Our target is a phosphoribosyltransferase domain-containing protein from an Acidobacteriota bacterium.

Its sequence is: MQEPPEKIYVDAQTLLVNSVKLARMVWANRFFPTVLVSVWRGGTVPGIAVDEFFQRHGQCLHHTVIKAQSYDGMERGKIGVELEGLEDIAADVEPGDRLLIIDDVFDTGHTMAAIMNEITSITGAGAPECRSAVVYYKPANNETEIEPSYYVVADDRWIVFPHEIIGLANEDLQCNRAELYAAALKD

We start from this 64-residue minibinder: NFEDYSEEERLFDAEILAQQIAARARKSGETDPEKAVDSFIASFGNEFSEEFRQMILQAFIRLQ

Co-folded model of the target and the binder:
Amino acid sequence: MQEPPEKIYVDAQTLLVNSVKLARMVWANRFFPTVLVSVWRGGTVPGIAVDEFFQRHGQCLHHTVIKAQSYDGMERGKIGVELEGLEDIAADVEPGDRLLIIDDVFDTGHTMAAIMNEITSITGAGAPECRSAVVYYKPANNETEIEPSYYVVADDRWIVFPHEIIGLANEDLQCNRAELYAAALKD
Amino acid sequence: NFEDYSEEERLFDAEILAQQIAARARKSGETDPEKAVDSFIASFGNEFSEEFRQMILQAFIRLQ
């Protein structure tokens, strides 16, 4: 029996191409957002690409970044999500707006569910149409009742994005990010 | 907006949508191409022309 790799390493060009393809999927579905919301940090790279796509096609977007931070509760498996930046959305968003929330991955889904719930709470009865788009979706890991509106790749493996270096051992960097390691991370 | 799309743009869009439908059908186990396409379109509340629906359906079938 062959075992799959523990992780898959996505290179920067692949992420860029898939991020523009994600924007095309939204466009092809005839959803034309007026507000783009990128989730800091991993969602900002795809969010820039989606922004570039829509503006290239004449869609004027208000683009904001929100911060979502997971924290562990007192018991294993309880996850809270702390959100920053949504109050700016509440101040500026009108019922006729169309929101697109962009992230790099939908894993357990808690981040996206928290964002969608908070937008509804803040805007109340005047909630704008809000959809979600992620480059990678892990359907087997989904712990919520929602799924992303748009996704390019469904893959349940552990995805290492090209901008992620914080938790990587030197061996991993040498093997999987050799140019980055050689250019800037050697010790 | 969609009334201004060329046939070439609609065909490309149909191929893009078919790829998303194929990914969903793989996970749900849906084997009927028309059901897969129609449920996808309905889930977004879209009212696509029959011509565009056929473009999506043909693109989806080619991916299978």
């Amino acid at each position: 029996m062959q075992e799959p790799p523990e992780k898959i390493y996505v290179d920067a060009q692949t992420l860029l191409v898939n991020s523009v393809k994600l924007a095309r999927m939204v466009w092809a579905n005839r959803f034309f957002p007026t507000v783009l919301v990128s989730v800091w940090r991993g969602g900002t790279v795809p969010g820039i690409a989606v922004d570039e796509f829509f503006q290239r096609h004449g869609q004027c977007l208000h683009h904001t970044v929100i911060k979502a931070q997971s924290y562990d509760g007192m018991e294993r498996g309880k996850i809270g999500v702390e959100l920053e930046g949504l109050e700016d959305i509440a101040a500026d968003v009108e019922p006729g707006d169309r929101l697109l929330i962009i992230d790099d991955v939908f894993d357990t889904g808690h981040t996206m569910a928290a964002i969608m719930n908070e937008i509804t709470s803040i805007t109340g009865a005047g909630a704008p149409e809000c959809r979600s788009a992620v480059v990678y979706y892990k359907p087997a890991n989904n712990e919520t009742e929602i799924e992303p509106s748009y996704y390019v790749v469904a893959d349940d493996r552990w995805i290492v994005f090209p901008h992620e270096i914080i938790g990587l051992a030197n061996e991993d960097l040498q093997c999987n990010r050799a140019e980055l390691y050689a250019a800037a991370l050697k010790d | 907006n969609f009334e201004d799309y060329s046939e070439e743009e609609r065909l490309f869009d149909a191929e893009i949508l078919a790829q998303q439908i194929a990914a969903r059908a793989r996970k749900s186990g849906e084997t009927d191409p028309e059901k897969a396409v129609d449920s996808f379109i309905a889930s977004f509340g879209n009212e696509f022309s029959e011509e565009f629906r056929q473009m999506i359906l043909q693109a989806f079938i080619r991916l299978q």

Every structure here is computed, and every statement about binding comes from a prediction of the interface rather than a measurement.

We begin with D13Q. In the binder's first helix, D13 forms salt bridges with the target's R24 and R30 and rests against its A28. All told, the D13Q variant is predicted to bind far more weakly than the starting design. No reliable bound pose emerges. Glutamine can hydrogen bond but has no charge, so we can infer that these arginines need a negative partner. The starting design remains the current lead.

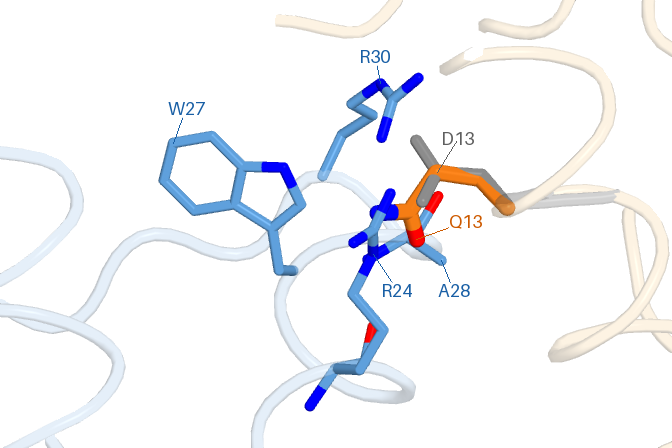
D13Q laid onto the earlier design's pose near target R24, W27, A28 and R30, with the old side chain gray, the new one orange and target residues blue. Throughout, dashed lines are the polar contacts of just the one model drawn; the text counts only contacts that most of the models share.

Now take F44L, in the binder's second helix. F44 lies against target N29, R131, S149 and Y150, and its backbone hydrogen bonds to R131. Swapped into the current lead, F44L impairs predicted binding. Leucine keeps the backbone bond and still touches N29 and Y150, but loses the packing with R131 and S149. Binder Q20 also loses its bond to the target's S149 backbone. Leucine is probably too small to cover this surface, so we keep F44.

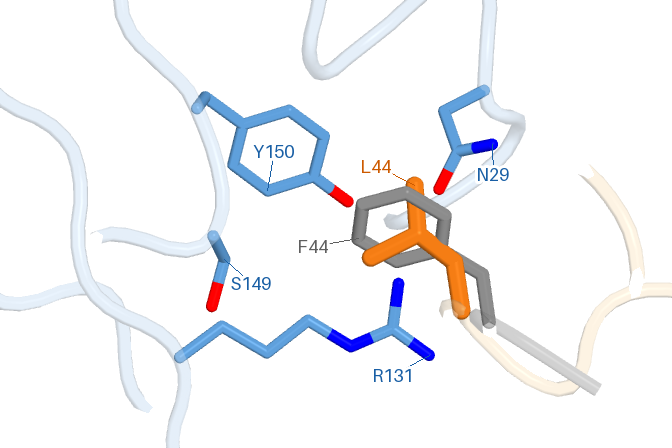
F44L with target N29, R131, S149 and Y150.

Y5Q changes a loop near the binder's N-terminus, where the tyrosine leans on target W27 and R30. In the model, Y5Q leaves complex formation essentially unaffected. Glutamine only grazes W27, which suggests that the tyrosine's contacts bring little net benefit. The current lead stays as it is.

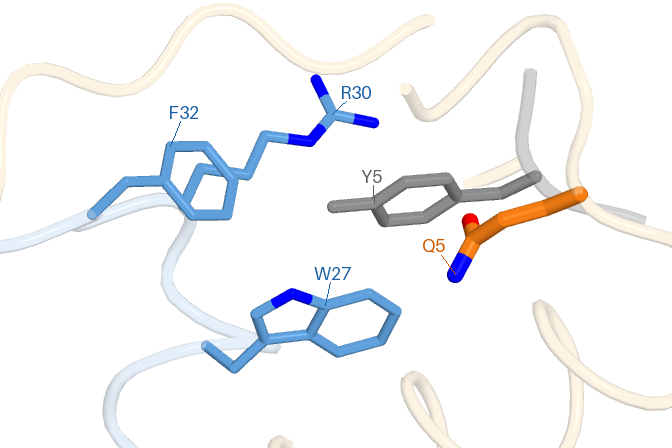
Y5Q with target W27, R30 and F32.

Next is F52Y, in the binder's third helix, where the phenylalanine just brushes target A28 and R30. The modeled mutation appears to enhance binding. Tyrosine hydrogen bonds to the backbone of A28 and settles against R30. Elsewhere, binder N46 gains a bond to target N29, while binder F2 loses contact with R30. The added hydroxyl plausibly finds a backbone partner that the bare ring could not use. This variant becomes the current lead.

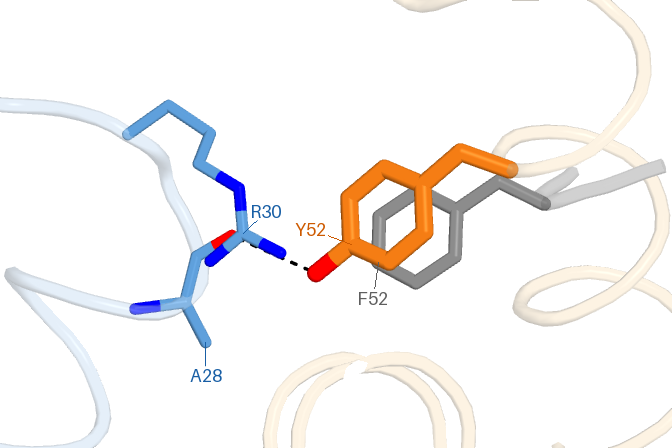
F52Y with target A28 and R30.

Back in the binder's first helix, we have I16M. The isoleucine sits against K21, R24 and M25 on a target helix. Overall, this variant is predicted to bind more weakly than the current lead. Methionine touches the same residues, so the contacts alone don't explain the loss. Perhaps a compact, branched side chain fits more snugly than a long, flexible one. We keep I16.

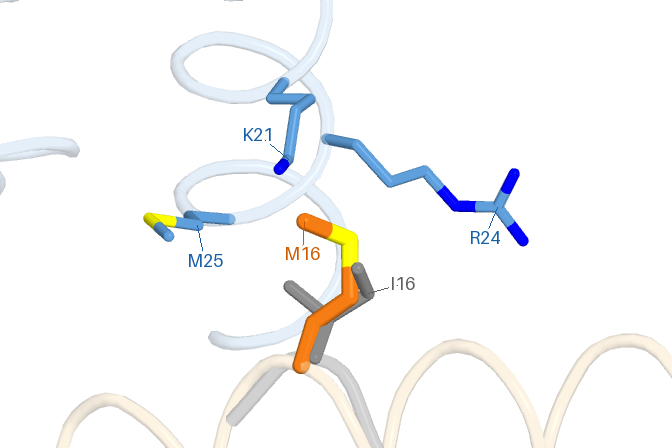
I16M with target K21, R24 and M25.

I16W puts tryptophan in that same spot against target K21, R24 and M25. Introduced into the current lead, it severely impairs predicted binding. The model finds no convincing placement for the binder. The bulky indole probably cannot fit between the helices, which again suggests that shape matters as much as hydrophobicity here. The isoleucine stays.

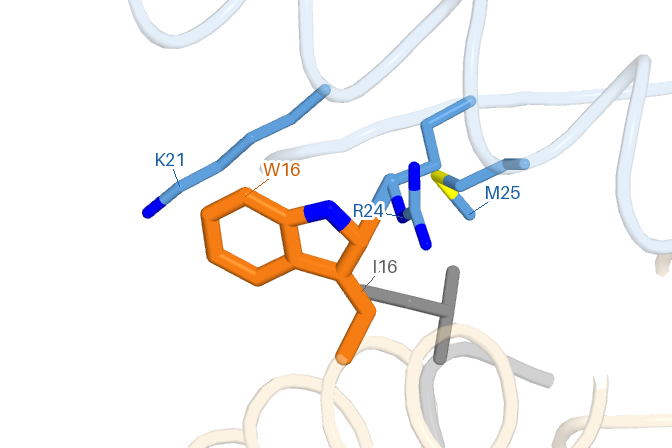
I16W with target K21, R24 and M25.

One residue along the binder comes L17M, where the leucine contacts target A28 and N29. L17M is expected to disfavor complex formation. Methionine keeps those partners and some neighbors gain contacts, including binder Q20 with target M25, although binder K27 leaves target P139. These shifts offer no clear explanation, but ordering a more flexible side chain may carry a cost. We keep L17.

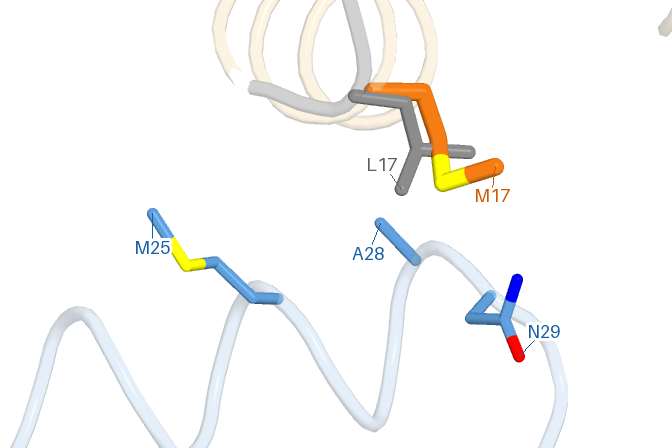
L17M with target M25, A28 and N29.

Now consider F12W, also in the binder's first helix, where the ring lies against target R24. What we model here is a larger aromatic, and it appears to impair binding greatly. Tryptophan still touches that arginine, but binder Q19 loses its hydrogen bond to target K21. The extra bulk may nudge the helix out of place, though so small a contact change hardly accounts for the drop. F12 stays.

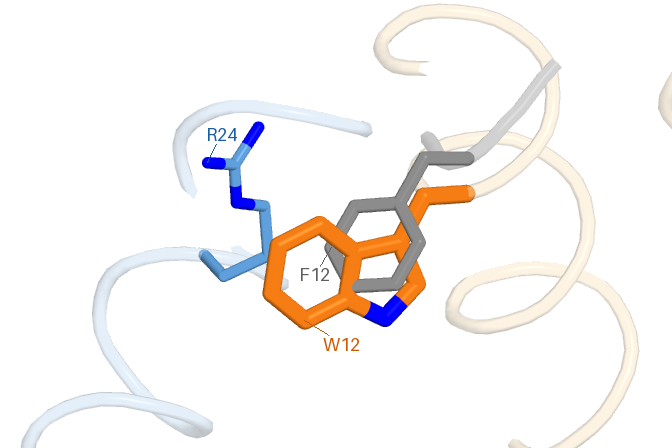
F12W with target R24.

With F44E we return to the binder ring that spans target N29, R131, S149 and Y150. All told, this variant is predicted to bind far more weakly. Glutamate keeps the backbone bond to R131, forms a salt bridge with it and hydrogen bonds to Y150. But the ring's packing is gone, and binder Q19 and R24 lose their bonds to target K21 and S149, respectively. Attractive polar contacts apparently cannot replace a broad nonpolar face here, so we keep F44.

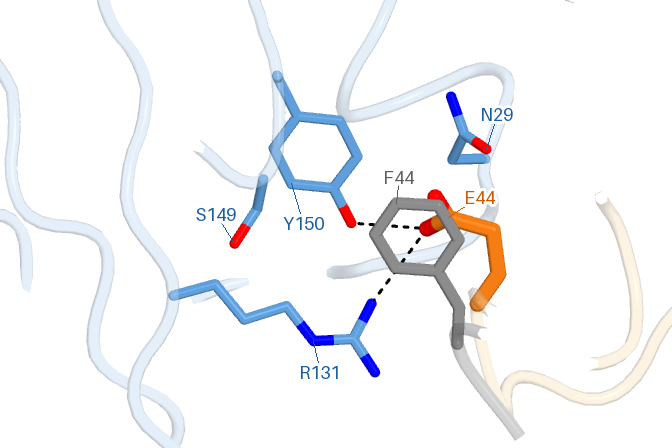
F44E with target N29, R131, S149 and Y150.

A23D changes an alanine in the binder's first helix that has no lasting contact with the target. Swapped into the current lead, it boosts predicted binding. The aspartate hydrogen bonds to Y151 in a target loop. Binder Q20 now also bonds to Y151 and nestles against both that ring and target M25. In exchange, binder Q19 loses its bond to target K21, and binder K27 leaves target P139 and E147. The network around Y151 seems to be worth more than what it displaces. The current lead now carries F52Y and A23D.

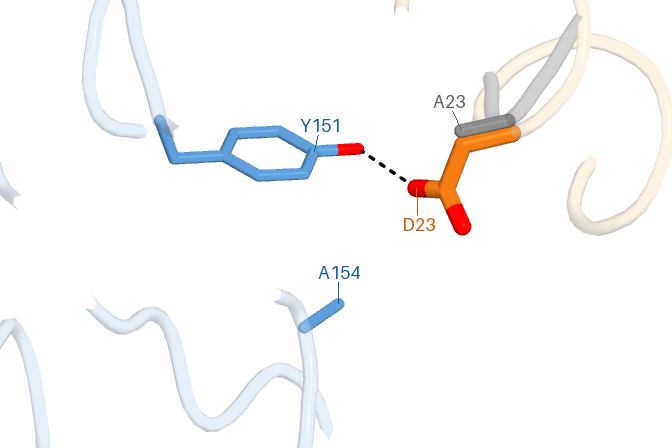
A23D with target Y151 and A154.

On this background comes I16M again, with the binder's isoleucine now resting on target R24 and M25. In the model, I16M strongly disfavors complex formation. Methionine keeps both partners, but binder Q20 and D23 lose hydrogen bonds to target Y151, and Q20 comes away from M25. A poorer fit at position 16 may be transmitted along the helix, which could explain why the mutation costs more once that network exists. We retain I16.

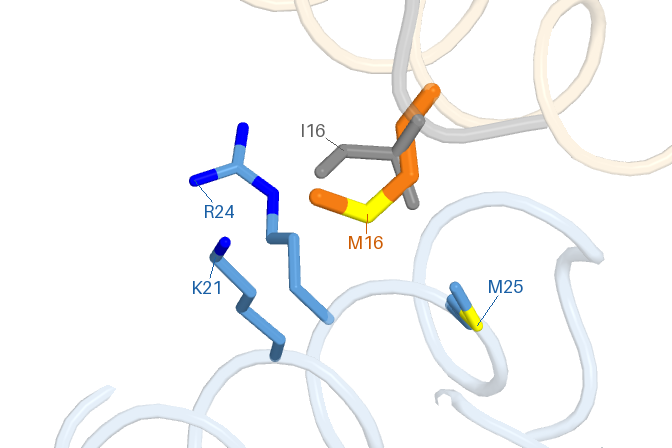
I16M with target K21, R24 and M25.

Next, F44I replaces the binder's ring against target N29, R131, S149 and Y150 with a branched aliphatic side chain. The modeled change appears to impair binding severely. Isoleucine makes backbone hydrogen bonds to N29 and R131 and touches S149 and Y150, but no longer packs against N29 or R131. Binder Q20 also loses some of its hold on target Y151. Together with leucine and glutamate, this suggests that the site needs the breadth of an aromatic ring. F44 stays.

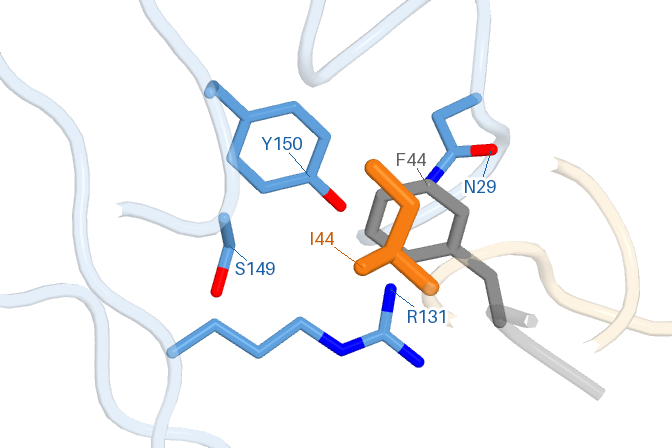
F44I with target N29, R131, S149 and Y150.

F48Y adds a hydroxyl to a binder loop residue that lies against target N29 and R30. Overall, the F48Y variant is predicted to bind far more weakly. Yet tyrosine keeps that packing and adds hydrogen bonds to N29, including its backbone, so the contacts don't explain the result. One possibility is that burying a polar group here costs more than the bonds repay. We keep F48.

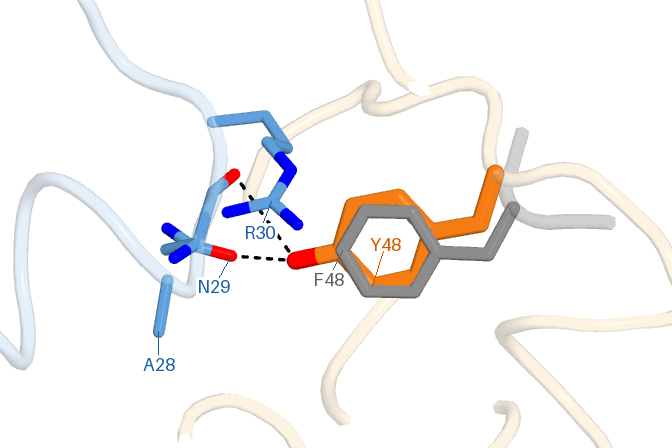
F48Y with target A28, N29 and R30.

Y5F takes a hydroxyl away, from the binder's loop tyrosine on target W27 and R30. Placed in the current lead, Y5F improves predicted binding. Phenylalanine keeps both contacts and also reaches target F32. Binder E9 gains a hydrogen bond to target W27, and binder R24 now lies against target Y151. A fully nonpolar ring probably settles better into this aromatic patch. If the hydroxyl was offsetting the ring's benefit, that would also explain why glutamine did about as well as tyrosine. Y5F joins F52Y and A23D in the current lead.

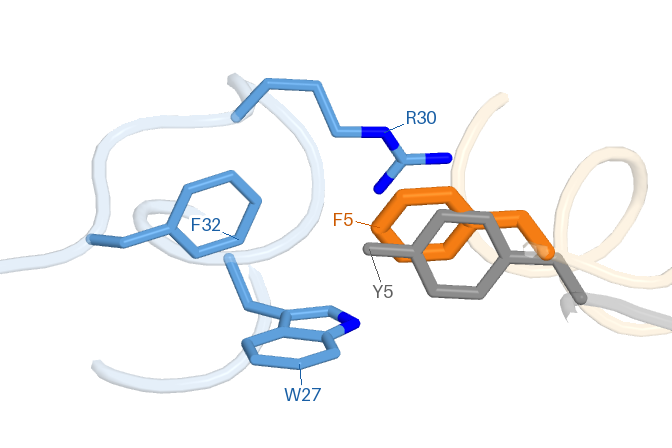
Y5F with target W27, R30 and F32.

Now take R24K, in the binder's first helix. This arginine hydrogen bonds to the backbone of target S149 and rests on target Y151. R24K is expected to disfavor complex formation. Lysine only skims target E147 and Y151, and binder Q20 trades its bonds to Y151 for the S149 backbone. Since the charge is unchanged, arginine's reach and flat guanidinium group are probably what count. We keep the arginine.

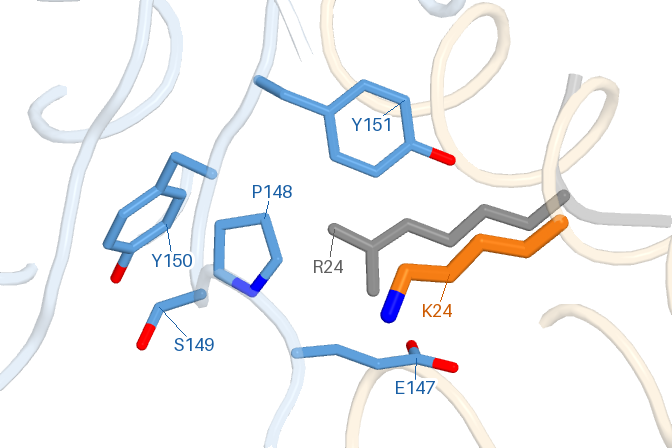
R24K with target E147, P148, S149, Y150 and Y151.

F2L sits in the binder's N-terminal loop, where the phenylalanine no longer makes any consistent target contact. The modeled mutation appears to leave binding about the same. Leucine finds no stable partner either, so this position seems to lie outside the working interface. The current lead is unchanged.

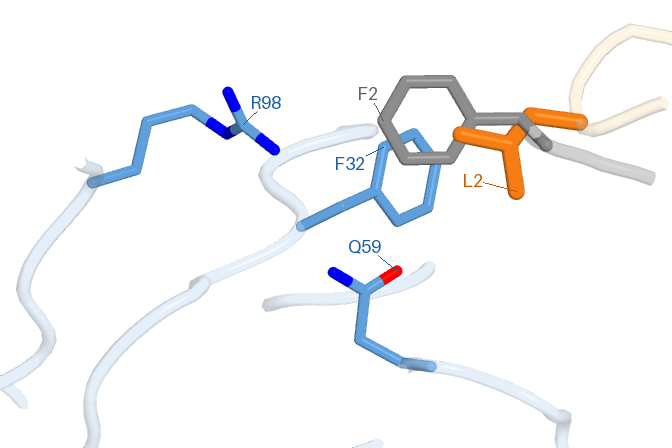
F2L with target F32, Q59 and R98.

We revisit D13Q on the present background, where the binder's aspartate still pairs with target R24 and R30 and touches A28. All told, the variant is predicted to bind far more weakly. Once again there is no reliable pose. The gains elsewhere apparently cannot make up for losing this charge, and D13 stays.

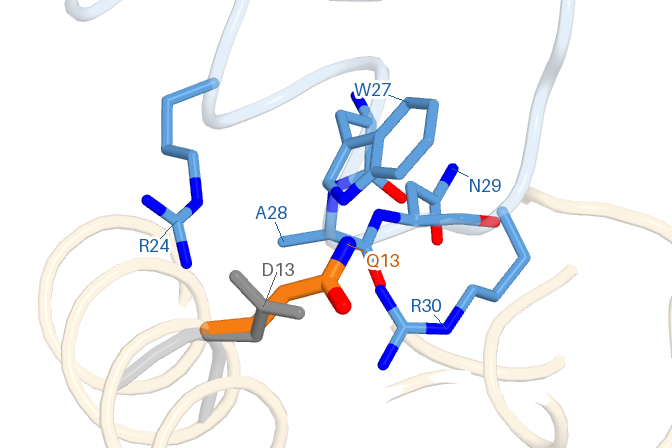
D13Q laid onto the earlier design's pose near target R24, W27, A28, N29 and R30.

F48R puts arginine in place of the binder's loop ring against target N29 and R30. Swapped into the current lead, it greatly impairs predicted binding. Arginine touches and hydrogen bonds to N29 but loses R30, and binder N46 loses a bond to N29. A positive charge beside R30 may be unwelcome, and the tyrosine result also suggests that this spot prefers a nonpolar side chain. We keep F48.

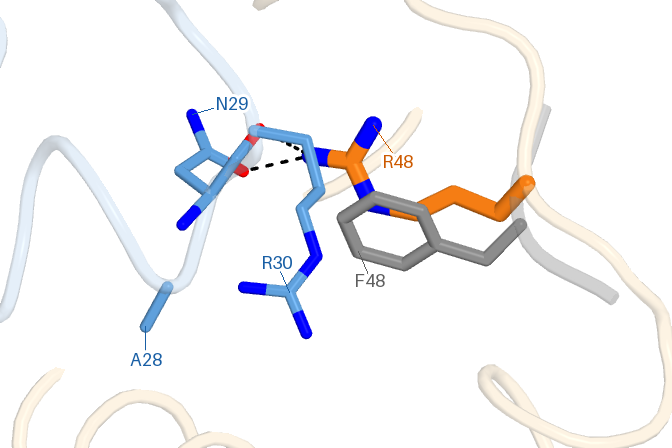
F48R with target A28, N29 and R30.

The best design overall therefore carries Y5F, A23D and F52Y. It has a confidently modeled interface and is predicted to bind far better than the starting design.

Its sequence is: NFEDFSEEERLFDAEILAQQIADRARKSGETDPEKAVDSFIASFGNEFSEEYRQMILQAFIRLQ

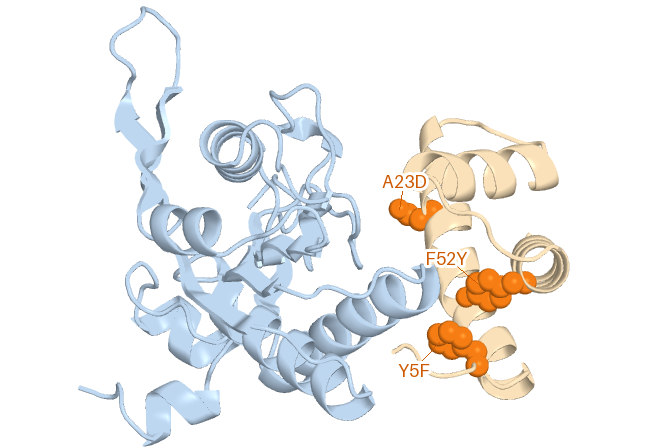
The whole final complex, with the target pale blue, the binder pale orange and the side chains that differ from the start as orange spheres.

So what does this target want from a binder? The predictions favor a negative charge at binder position 13, where aspartate pairs with target R24 and R30. Around it, they favor closely fitting hydrophobic side chains, F12, I16 and L17, along the target's helix. They also favor phenylalanine at binder position 44, across target N29, R131, S149 and Y150, at position 48, against N29 and R30, and at position 5, beside W27 and F32.

Polar groups are favored at particular places. Binder Y52 reaches the backbone of target A28, while binder Q20, D23 and R24 engage the target loop around S149 and Y151. Binder position 2 seems to matter little.

The predictions argue against neutralizing binder D13, enlarging positions 12 or 16 to tryptophan, putting methionine at 16 or 17, giving up the ring at 44, or shortening the binder's R24 to lysine. They also warn against treating every new hydrogen bond as a gain, since at binder positions 44 and 48 the plain phenyl ring is favored over every polar replacement tried.